# Nanobody substitutions against a BrnT family toxin

The target is a BrnT family toxin from Candidatus Roizmanbacteria.

Target sequence: MKRLIWDDINREHIKKHGVRVKEVNEAYLNKKLVSLSYLRRIKILGTTNKGRLLAIIISQNYCVVTARDMSRKERTKYYEKFKTD

Starting nanobody, numbered sequentially along the chain: QVQLQESGGGLVQTGGSLRLSCKASGRTSDIEVMAWSRQAPGKQREFVASIYVGNSKTYYSGSVKGRFTVSRDNAKETVYLQMNDLKPEDSAVYYCAAITQERRGRRVYVDVYWGRGTQVTVSS

The two are predicted to dock like this:
């Protein structure tokens, strides 16, 4: 699995969405839905250990671009794939 | 580099108990979190439990809360999963995982390492 890359800029950026580095790392570890997004970014829809549903956007080099709560459409897609509990 | 080795899986009856172990070796000082996940045939891998090395905080999925306990032996670099009141739906391959953080200047590199898994089968 490719390493996730953090720097001061992306750590600070995700704070604007109320997202912690710890939560992104958890969602990356846990089972997730991965797709190509706008501008050839990679979108990861994943769940934190506490059940928070995150959308994580990374570059193709796996540097974090942003992270935020999933939209309604994203949650629907995620639940359709992984809501077997 | 971190290597993870699970043990303790097996066949157990409904209502029974098992204790899984996961030994970490290699660059274990970079480990921030150790976790258990599981995968049943035809299903996606799902989170089970985790423990944070620095503060020993634990987290559980709703399906195992109250029945499973994760713990860590600091001296042995080993994480345990005590599984009580086992149900047939707990049958799966259980994987140990570690999240590492390596600081290189102003960048932090996060890696995830997985063990090979250990089979747990709960019969009715």
């Amino acid at each position: 699995m490719k390493r996730l890359i953090w720097d001061d800029i992306n750590r600070e950026h995700i704070k604007k969405h109320g997202v912690r580095v710890k939560e992104v790392n958890e969602a990356y570890l846990n089972k997730k839905l991965v797709s190509l997004s706008y501008l050839r970014r990679i979108k990861i829809l994943g769940t934190t250990n506490k059940g928070r549903l995150l959308a994580i956007i990374i570059s193709q080099n796996y540097c974090v671009v942003t992270a935020r709560d999933m939209s309604r459409k994203e949650r629907t897609k995620y639940y359709e794939k992984f809501k077997t509990d | 580099q971190v290597q993870l080795q699970e043990s303790g899986g097996g066949l157990v009856q409904t209502g029974g108990s098992l204790r899984l172990s996961c030994k970490a070796s290699g660059r274990t000082s970079d480990i921030e979190v150790m976790a258990w996940s599981r995968q049943a045939p035809g299903k996606q891998r799902e989170f089970v439990a985790s423990i944070y090395v620095g503060n020993s905080k634990t987290y559980y999925s709703g399906s195992v809360k109250g029945r499973f306990t994760v713990s860590r032996d600091n001296a042995k670099e080993t994480v345990y999963l005590q599984m009580n009141d086992l149900k047939p739906e707990d049958s799966a391959v259980y994987y140990c995982a570690a999240i590492t953080q390596e600081r290189r200047g102003r960048r932090v590199y996060v890696d995830v390492y997985w063990g090979r898994g250990t089979q747990v089968t709960v019969s009715s």

All structures and binding outcomes here come from computation, and none has been measured.

## CDR2 and CDR3 at the target's helix and N-terminus

Step 1. What happens when the binder's CDR2 tyrosine 52 is changed to tryptophan?

Result: The modelled interface deteriorates sharply, so the starting design remains the template, the best design so far. Tyr52 lies against target Lys22 and hydrogen-bonds to target Glu26. Tryptophan is bulkier and lacks the hydroxyl, and the model cannot place the variant reliably.

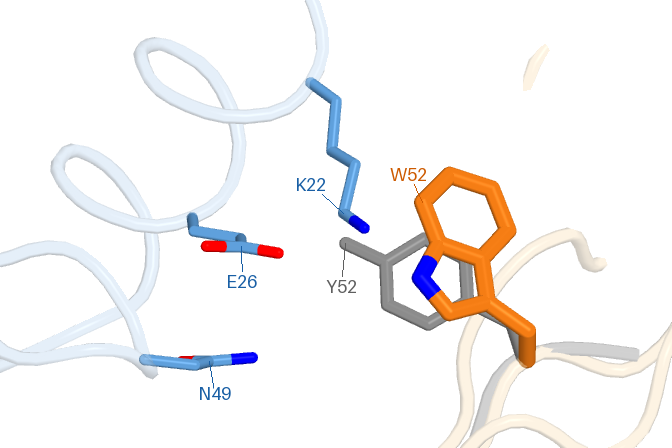
Tyrosine 52 to tryptophan, laid onto the template's pose near target Lys22, Glu26 and Asn49, with the old side chain gray, the new one orange and target residues blue. In every panel, a dashed line is a polar contact in that particular model; the text counts only contacts that most of the models share.

Step 2. What does changing tyrosine 109 to lysine do in CDR3?

Result: It is expected to reduce affinity greatly and is dropped. Tyr109 rests on target Arg3 and Ile5, whereas the variant has no dependable binding position. Lysine probably suffers from offering no flat surface and bringing positive charge beside an arginine.

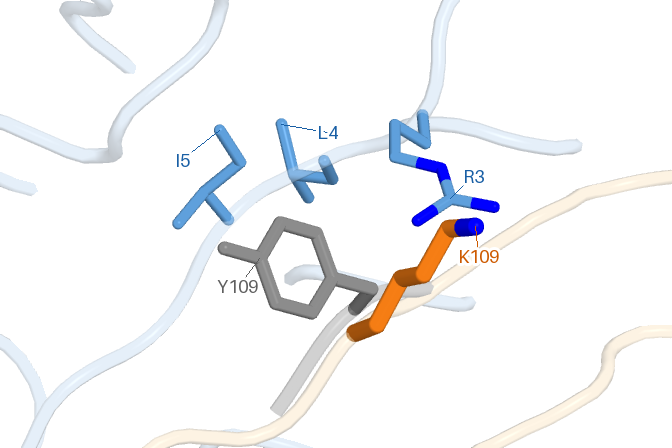
Tyrosine 109 to lysine, overlaid near target Arg3, Leu4 and Ile5.

Step 3. How does glutamate 102 to aspartate, in CDR3, fare?

Result: The variant is a far poorer predicted binder, with an uncertain placement, and is discarded. Glu102 forms a salt bridge with target Arg3. Aspartate keeps the charge but is one carbon shorter, which could alter its reach or the loop's shape.

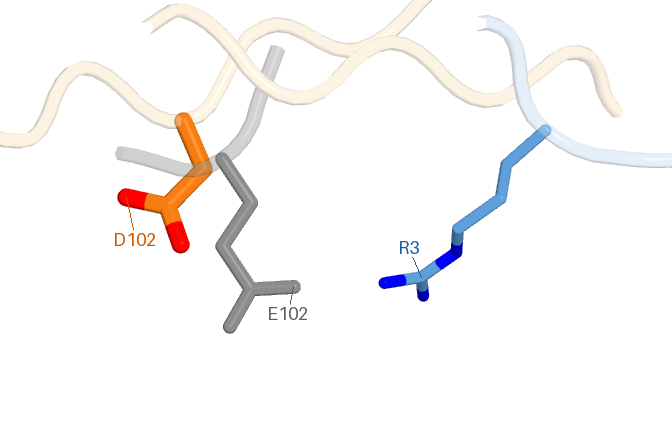
Glutamate 102 to aspartate, overlaid near target Arg3.

Step 4. What follows from valine 112 to isoleucine, also in CDR3?

Result: The modelled interface improves greatly, and this design becomes the template. Both side chains contact target Met1, Tyr28 and Leu29, and the extra carbon may fill this hydrophobic patch more fully. Elsewhere, binder Arg45 gains a backbone hydrogen bond to target Lys32, while binder Glu102 loses its salt bridge. Loss of that bridge alone therefore seems unlikely to explain step 3.

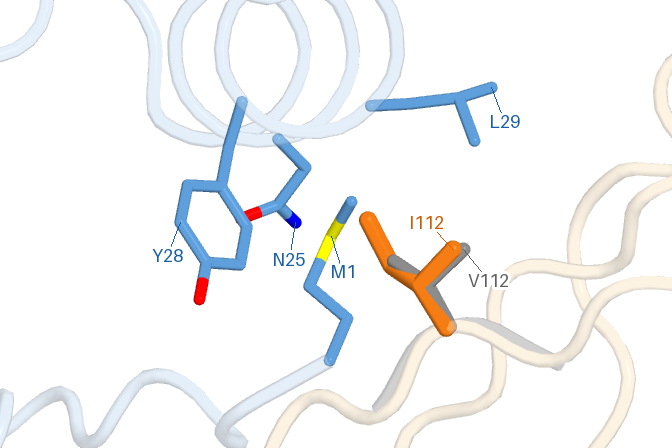
Valine 112 to isoleucine, with target Met1, Asn25, Tyr28 and Leu29.

Step 5. What is the effect of arginine 104 to tyrosine in CDR3?

Result: The substitution is expected to hurt badly and is not kept. Arg104 sits near the like charge of target Arg3, so a neutral replacement might seem attractive, yet no convincing complex emerges. The contacts do not explain this.

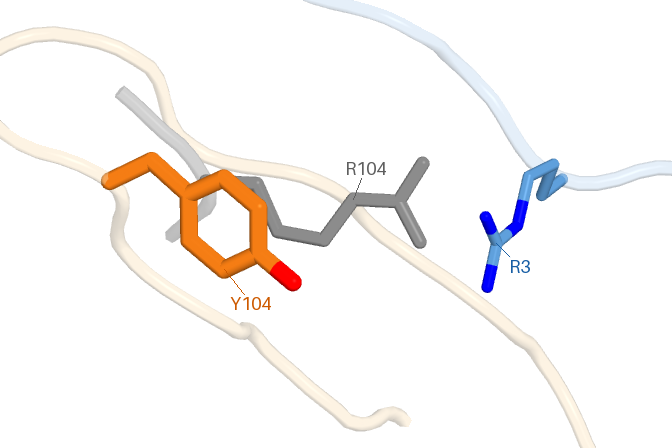
Arginine 104 to tyrosine, overlaid near target Arg3.

Step 6. How does tyrosine 52 to tryptophan behave with binder Ile112 present?

Result: It is again expected to reduce affinity greatly, and Tyr52 stays. The model finds no reliable arrangement to replace the tyrosine's contacts with target Lys22 and Glu26, so Ile112 does not compensate.

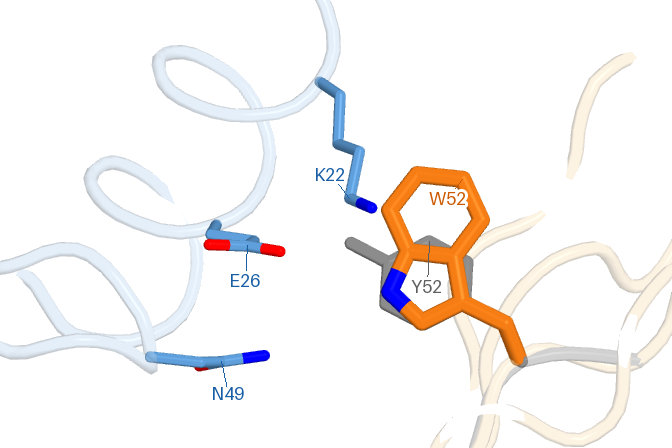
Tyrosine 52 to tryptophan, overlaid near target Lys22, Glu26 and Asn49.

Step 7. What about tyrosine 52 to phenylalanine?

Result: This is a much poorer predicted binder, without a dependable placement, and is set aside. Phenylalanine keeps a ring that could lie against target Lys22 and removes only the hydroxyl. That points to the hydrogen bond with target Glu26 as important.

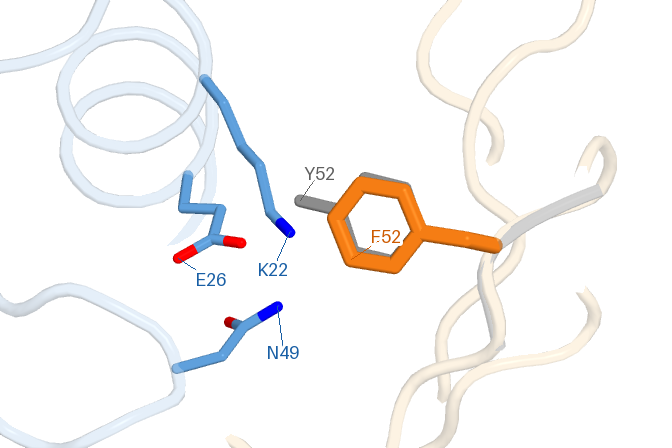
Tyrosine 52 to phenylalanine, overlaid near target Lys22, Glu26 and Asn49.

Step 8. How does the design respond to arginine 107 to tyrosine in CDR3?

Result: The modelled interface deteriorates severely, and the template is unchanged. Arg107 leans on target Ile5, while the variant's position is unresolved. A rigid ring may fit less well than a flexible chain, though this contact alone cannot establish the cause.

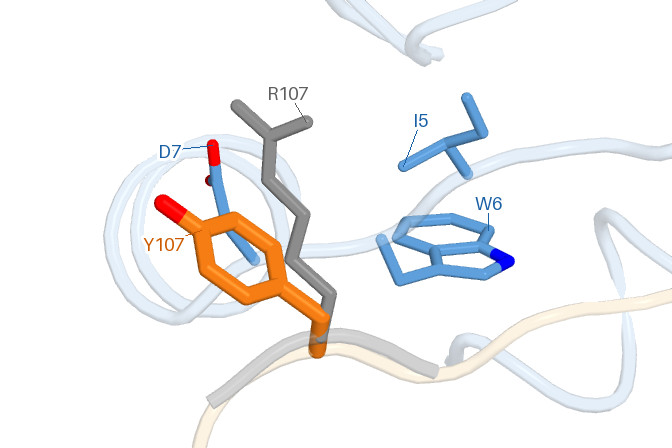
Arginine 107 to tyrosine, overlaid near target Ile5, Trp6 and Asp7.

Step 9. What comes of tyrosine 52 to glutamine?

Result: It is expected to hurt greatly and is dropped, with no trustworthy complex modelled. Glutamine can donate hydrogen bonds, but it is shorter and has no ring. It probably cannot both cover target Lys22 and reach target Glu26.

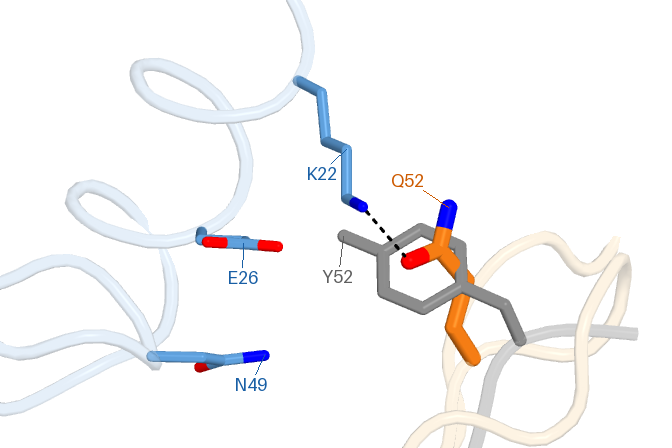
Tyrosine 52 to glutamine, with target Lys22, Glu26 and Asn49.

Step 10. What does isoleucine 99 to leucine do in CDR3?

Result: It is expected to enhance affinity and joins the template. Both residues contact Asn25 and Leu29 on the target's helix, and the salt bridge from binder Glu102 to target Arg3 returns. Leucine is the same size but branches farther from the backbone, which may suit this surface or help the loop settle.

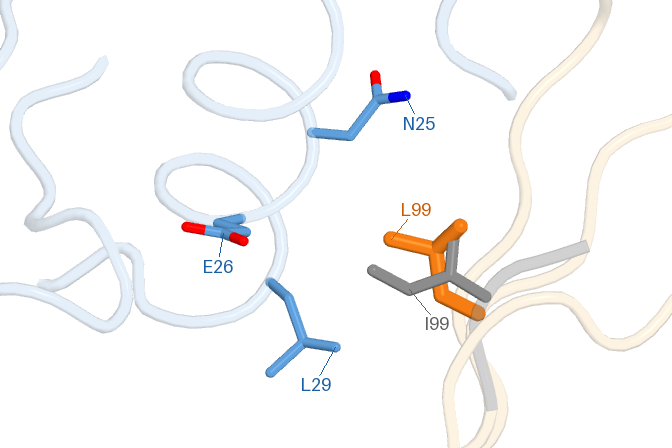
Isoleucine 99 to leucine, with target Asn25, Glu26 and Leu29.

Step 11. How does tyrosine 52 to lysine compare?

Result: The variant is a far poorer predicted binder that cannot be placed reliably, so Tyr52 remains. Lysine could in principle pair with target Glu26, but it gives up the ring and puts positive charge beside target Lys22. Together, the replacements suggest that this site needs both ring and hydroxyl.

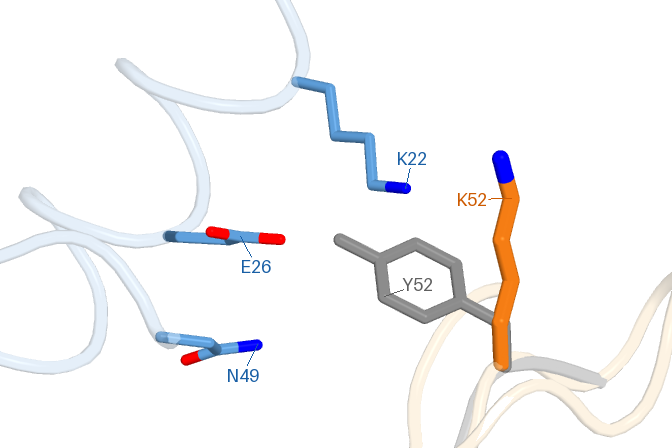
Tyrosine 52 to lysine, overlaid near target Lys22, Glu26 and Asn49.

Step 12. What happens on returning isoleucine 112 to valine, with binder Leu99 present?

Result: Predicted affinity is about the same, and the template keeps Ile112. Valine retains target Tyr28 and Leu29 but loses target Met1. The large gain of step 4 is not mirrored, so the extra carbon's value may depend on the residue at binder position 99.

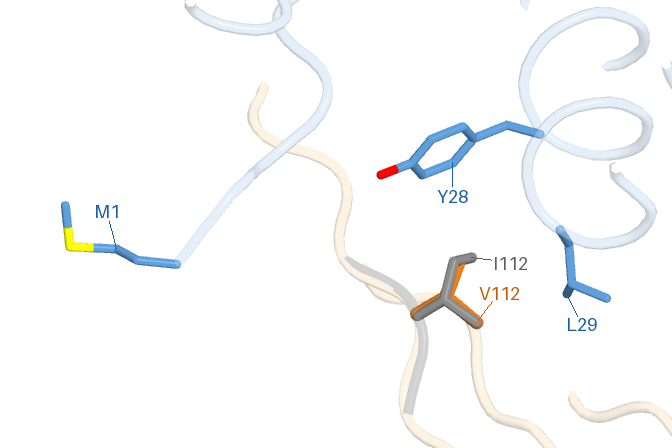
Isoleucine 112 to valine, with target Met1, Tyr28 and Leu29.

## CDR1 and the target's helix

Step 13. What is the effect of valine 33 to methionine in CDR1?

Result: The modelled interface improves, and Met33 is carried forward. Val33 has no consistent contact with the target, while the longer methionine just brushes target Glu26, Leu29 and Asn49. It may fill a gap, although such light contacts make that explanation tentative.

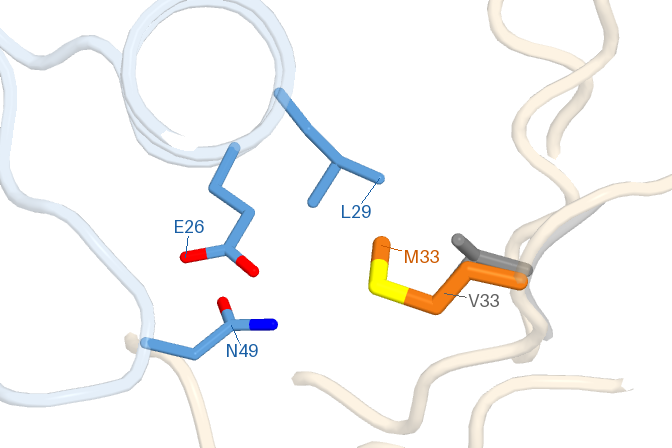
Valine 33 to methionine, with target Glu26, Leu29 and Asn49.

## Aromatic contacts in CDR3 and CDR2

Step 14. How does tyrosine 109 to tryptophan fare?

Result: The modelled interface is about as good as before, and Tyr109 stays. Tryptophan covers the same target residues, Arg3 and Ile5. Binder Arg106 gains contact with target Asp8 and a backbone hydrogen bond to target Arg11, without a net benefit. Set beside step 2, this suggests that the site favors an aromatic face but tolerates different ring sizes.

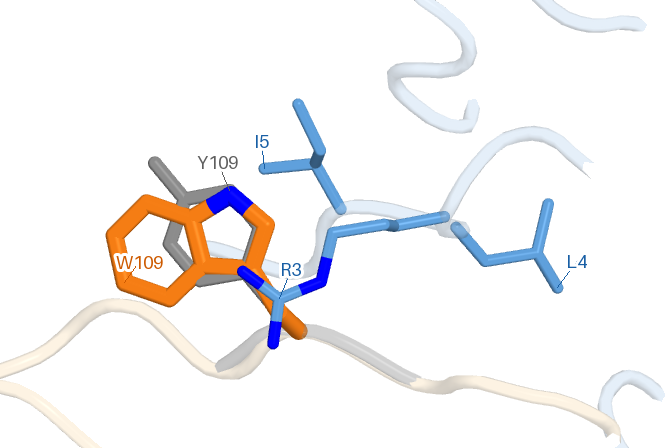
Tyrosine 109 to tryptophan, with target Arg3, Leu4 and Ile5.

Step 15. What follows from tyrosine 59 to phenylalanine in CDR2?

Result: It is expected to make little difference and is not adopted. The hydrogen bond to target Lys22 disappears, but the ring still rests on target Asn49 and Lys50. Unlike the hydroxyl of binder Tyr52, this one appears dispensable.

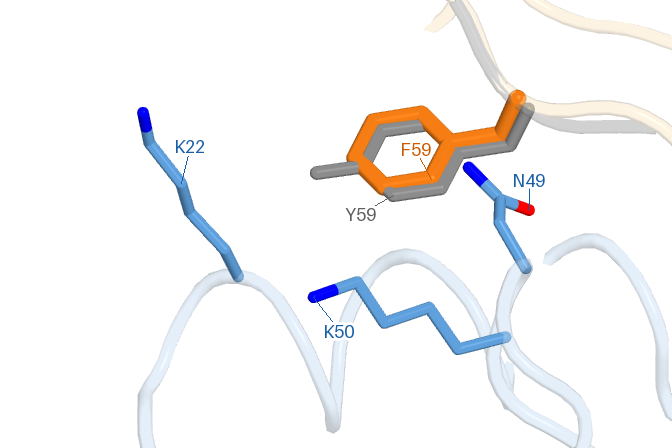
Tyrosine 59 to phenylalanine, with target Lys22, Asn49 and Lys50.

## CDR3 along the target's strand

Step 16. What does valine 110 to isoleucine do?

Result: The variant is a comparable predicted binder, so Val110 remains. Both residues hydrogen-bond backbone to backbone with target Leu4 and touch target Asn25. Isoleucine adds packing against target Leu4 and Trp6, but the preserved backbone pairing may matter more.

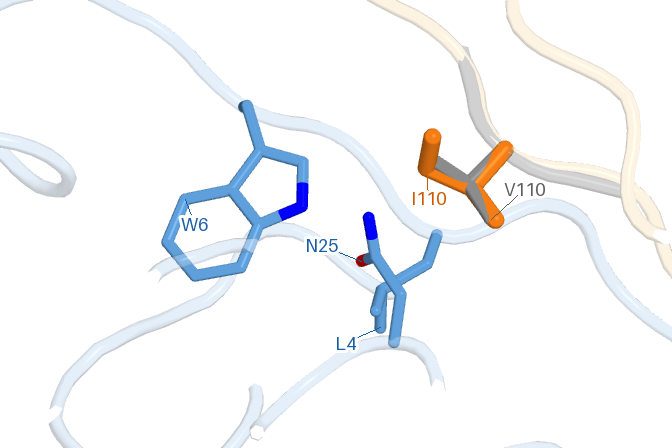
Valine 110 to isoleucine, with target Leu4, Trp6 and Asn25.

Step 17. How does the design respond to valine 108 to glutamate?

Result: Predicted affinity hardly moves, and the template keeps Val108. The backbone hydrogen bond with target Trp6 persists, and glutamate adds a salt bridge to target Arg11. Meanwhile binder Arg107 loses contact with target Ile5, so gain and loss may cancel.

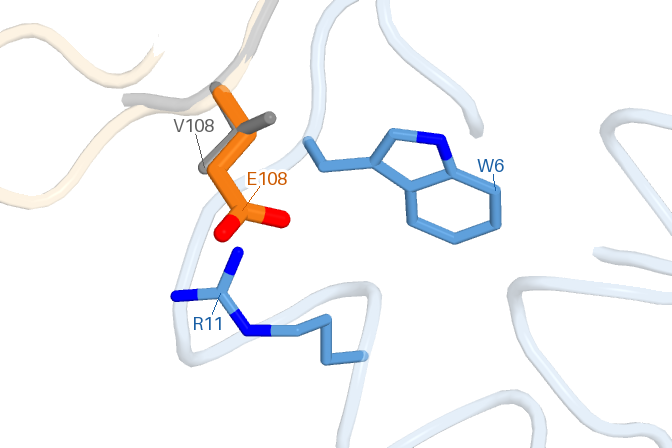
Valine 108 to glutamate, with target Trp6 and Arg11.

## The whole interface

The best design comes from step 13 and carries valine 112 to isoleucine, isoleucine 99 to leucine and valine 33 to methionine. It is a far better predicted binder than the starting nanobody, and its interface is modelled with confidence.

Final sequence: QVQLQESGGGLVQTGGSLRLSCKASGRTSDIEMMAWSRQAPGKQREFVASIYVGNSKTYYSGSVKGRFTVSRDNAKETVYLQMNDLKPEDSAVYYCAALTQERRGRRVYVDIYWGRGTQVTVSS

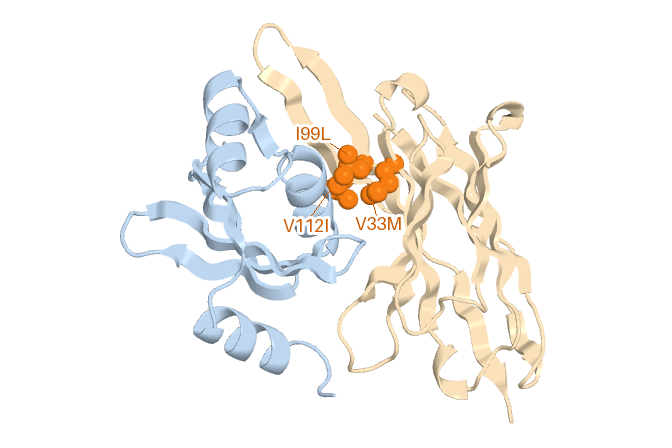
The final complex, with the target pale blue, the binder pale orange and side chains that differ from the start as orange spheres.

The predictions favor hydrophobic side chains around target Leu29: leucine at binder position 99, isoleucine at 112 (or valine, alongside Leu99) and methionine at 33. Binder Trp114 also rests on this residue. Binder position 52 appears to need tyrosine, lying against target Lys22 and hydrogen-bonding to target Glu26, whereas position 59 accepts phenylalanine.

Along the target's N-terminal strand, the models retain backbone pairing from binder positions 108 and 110 to target Trp6 and Leu4, with some freedom in the side chains. They favor an aromatic ring at binder position 109, over target Arg3 and Ile5, and keeping binder Glu102, Arg104 and Arg107.

They disfavor every tested replacement of binder Tyr52, as well as lysine at 109, aspartate at 102 and tyrosine at 104 or 107. On this target, an added contact or the removal of an apparent charge repulsion does not by itself make a better predicted binder.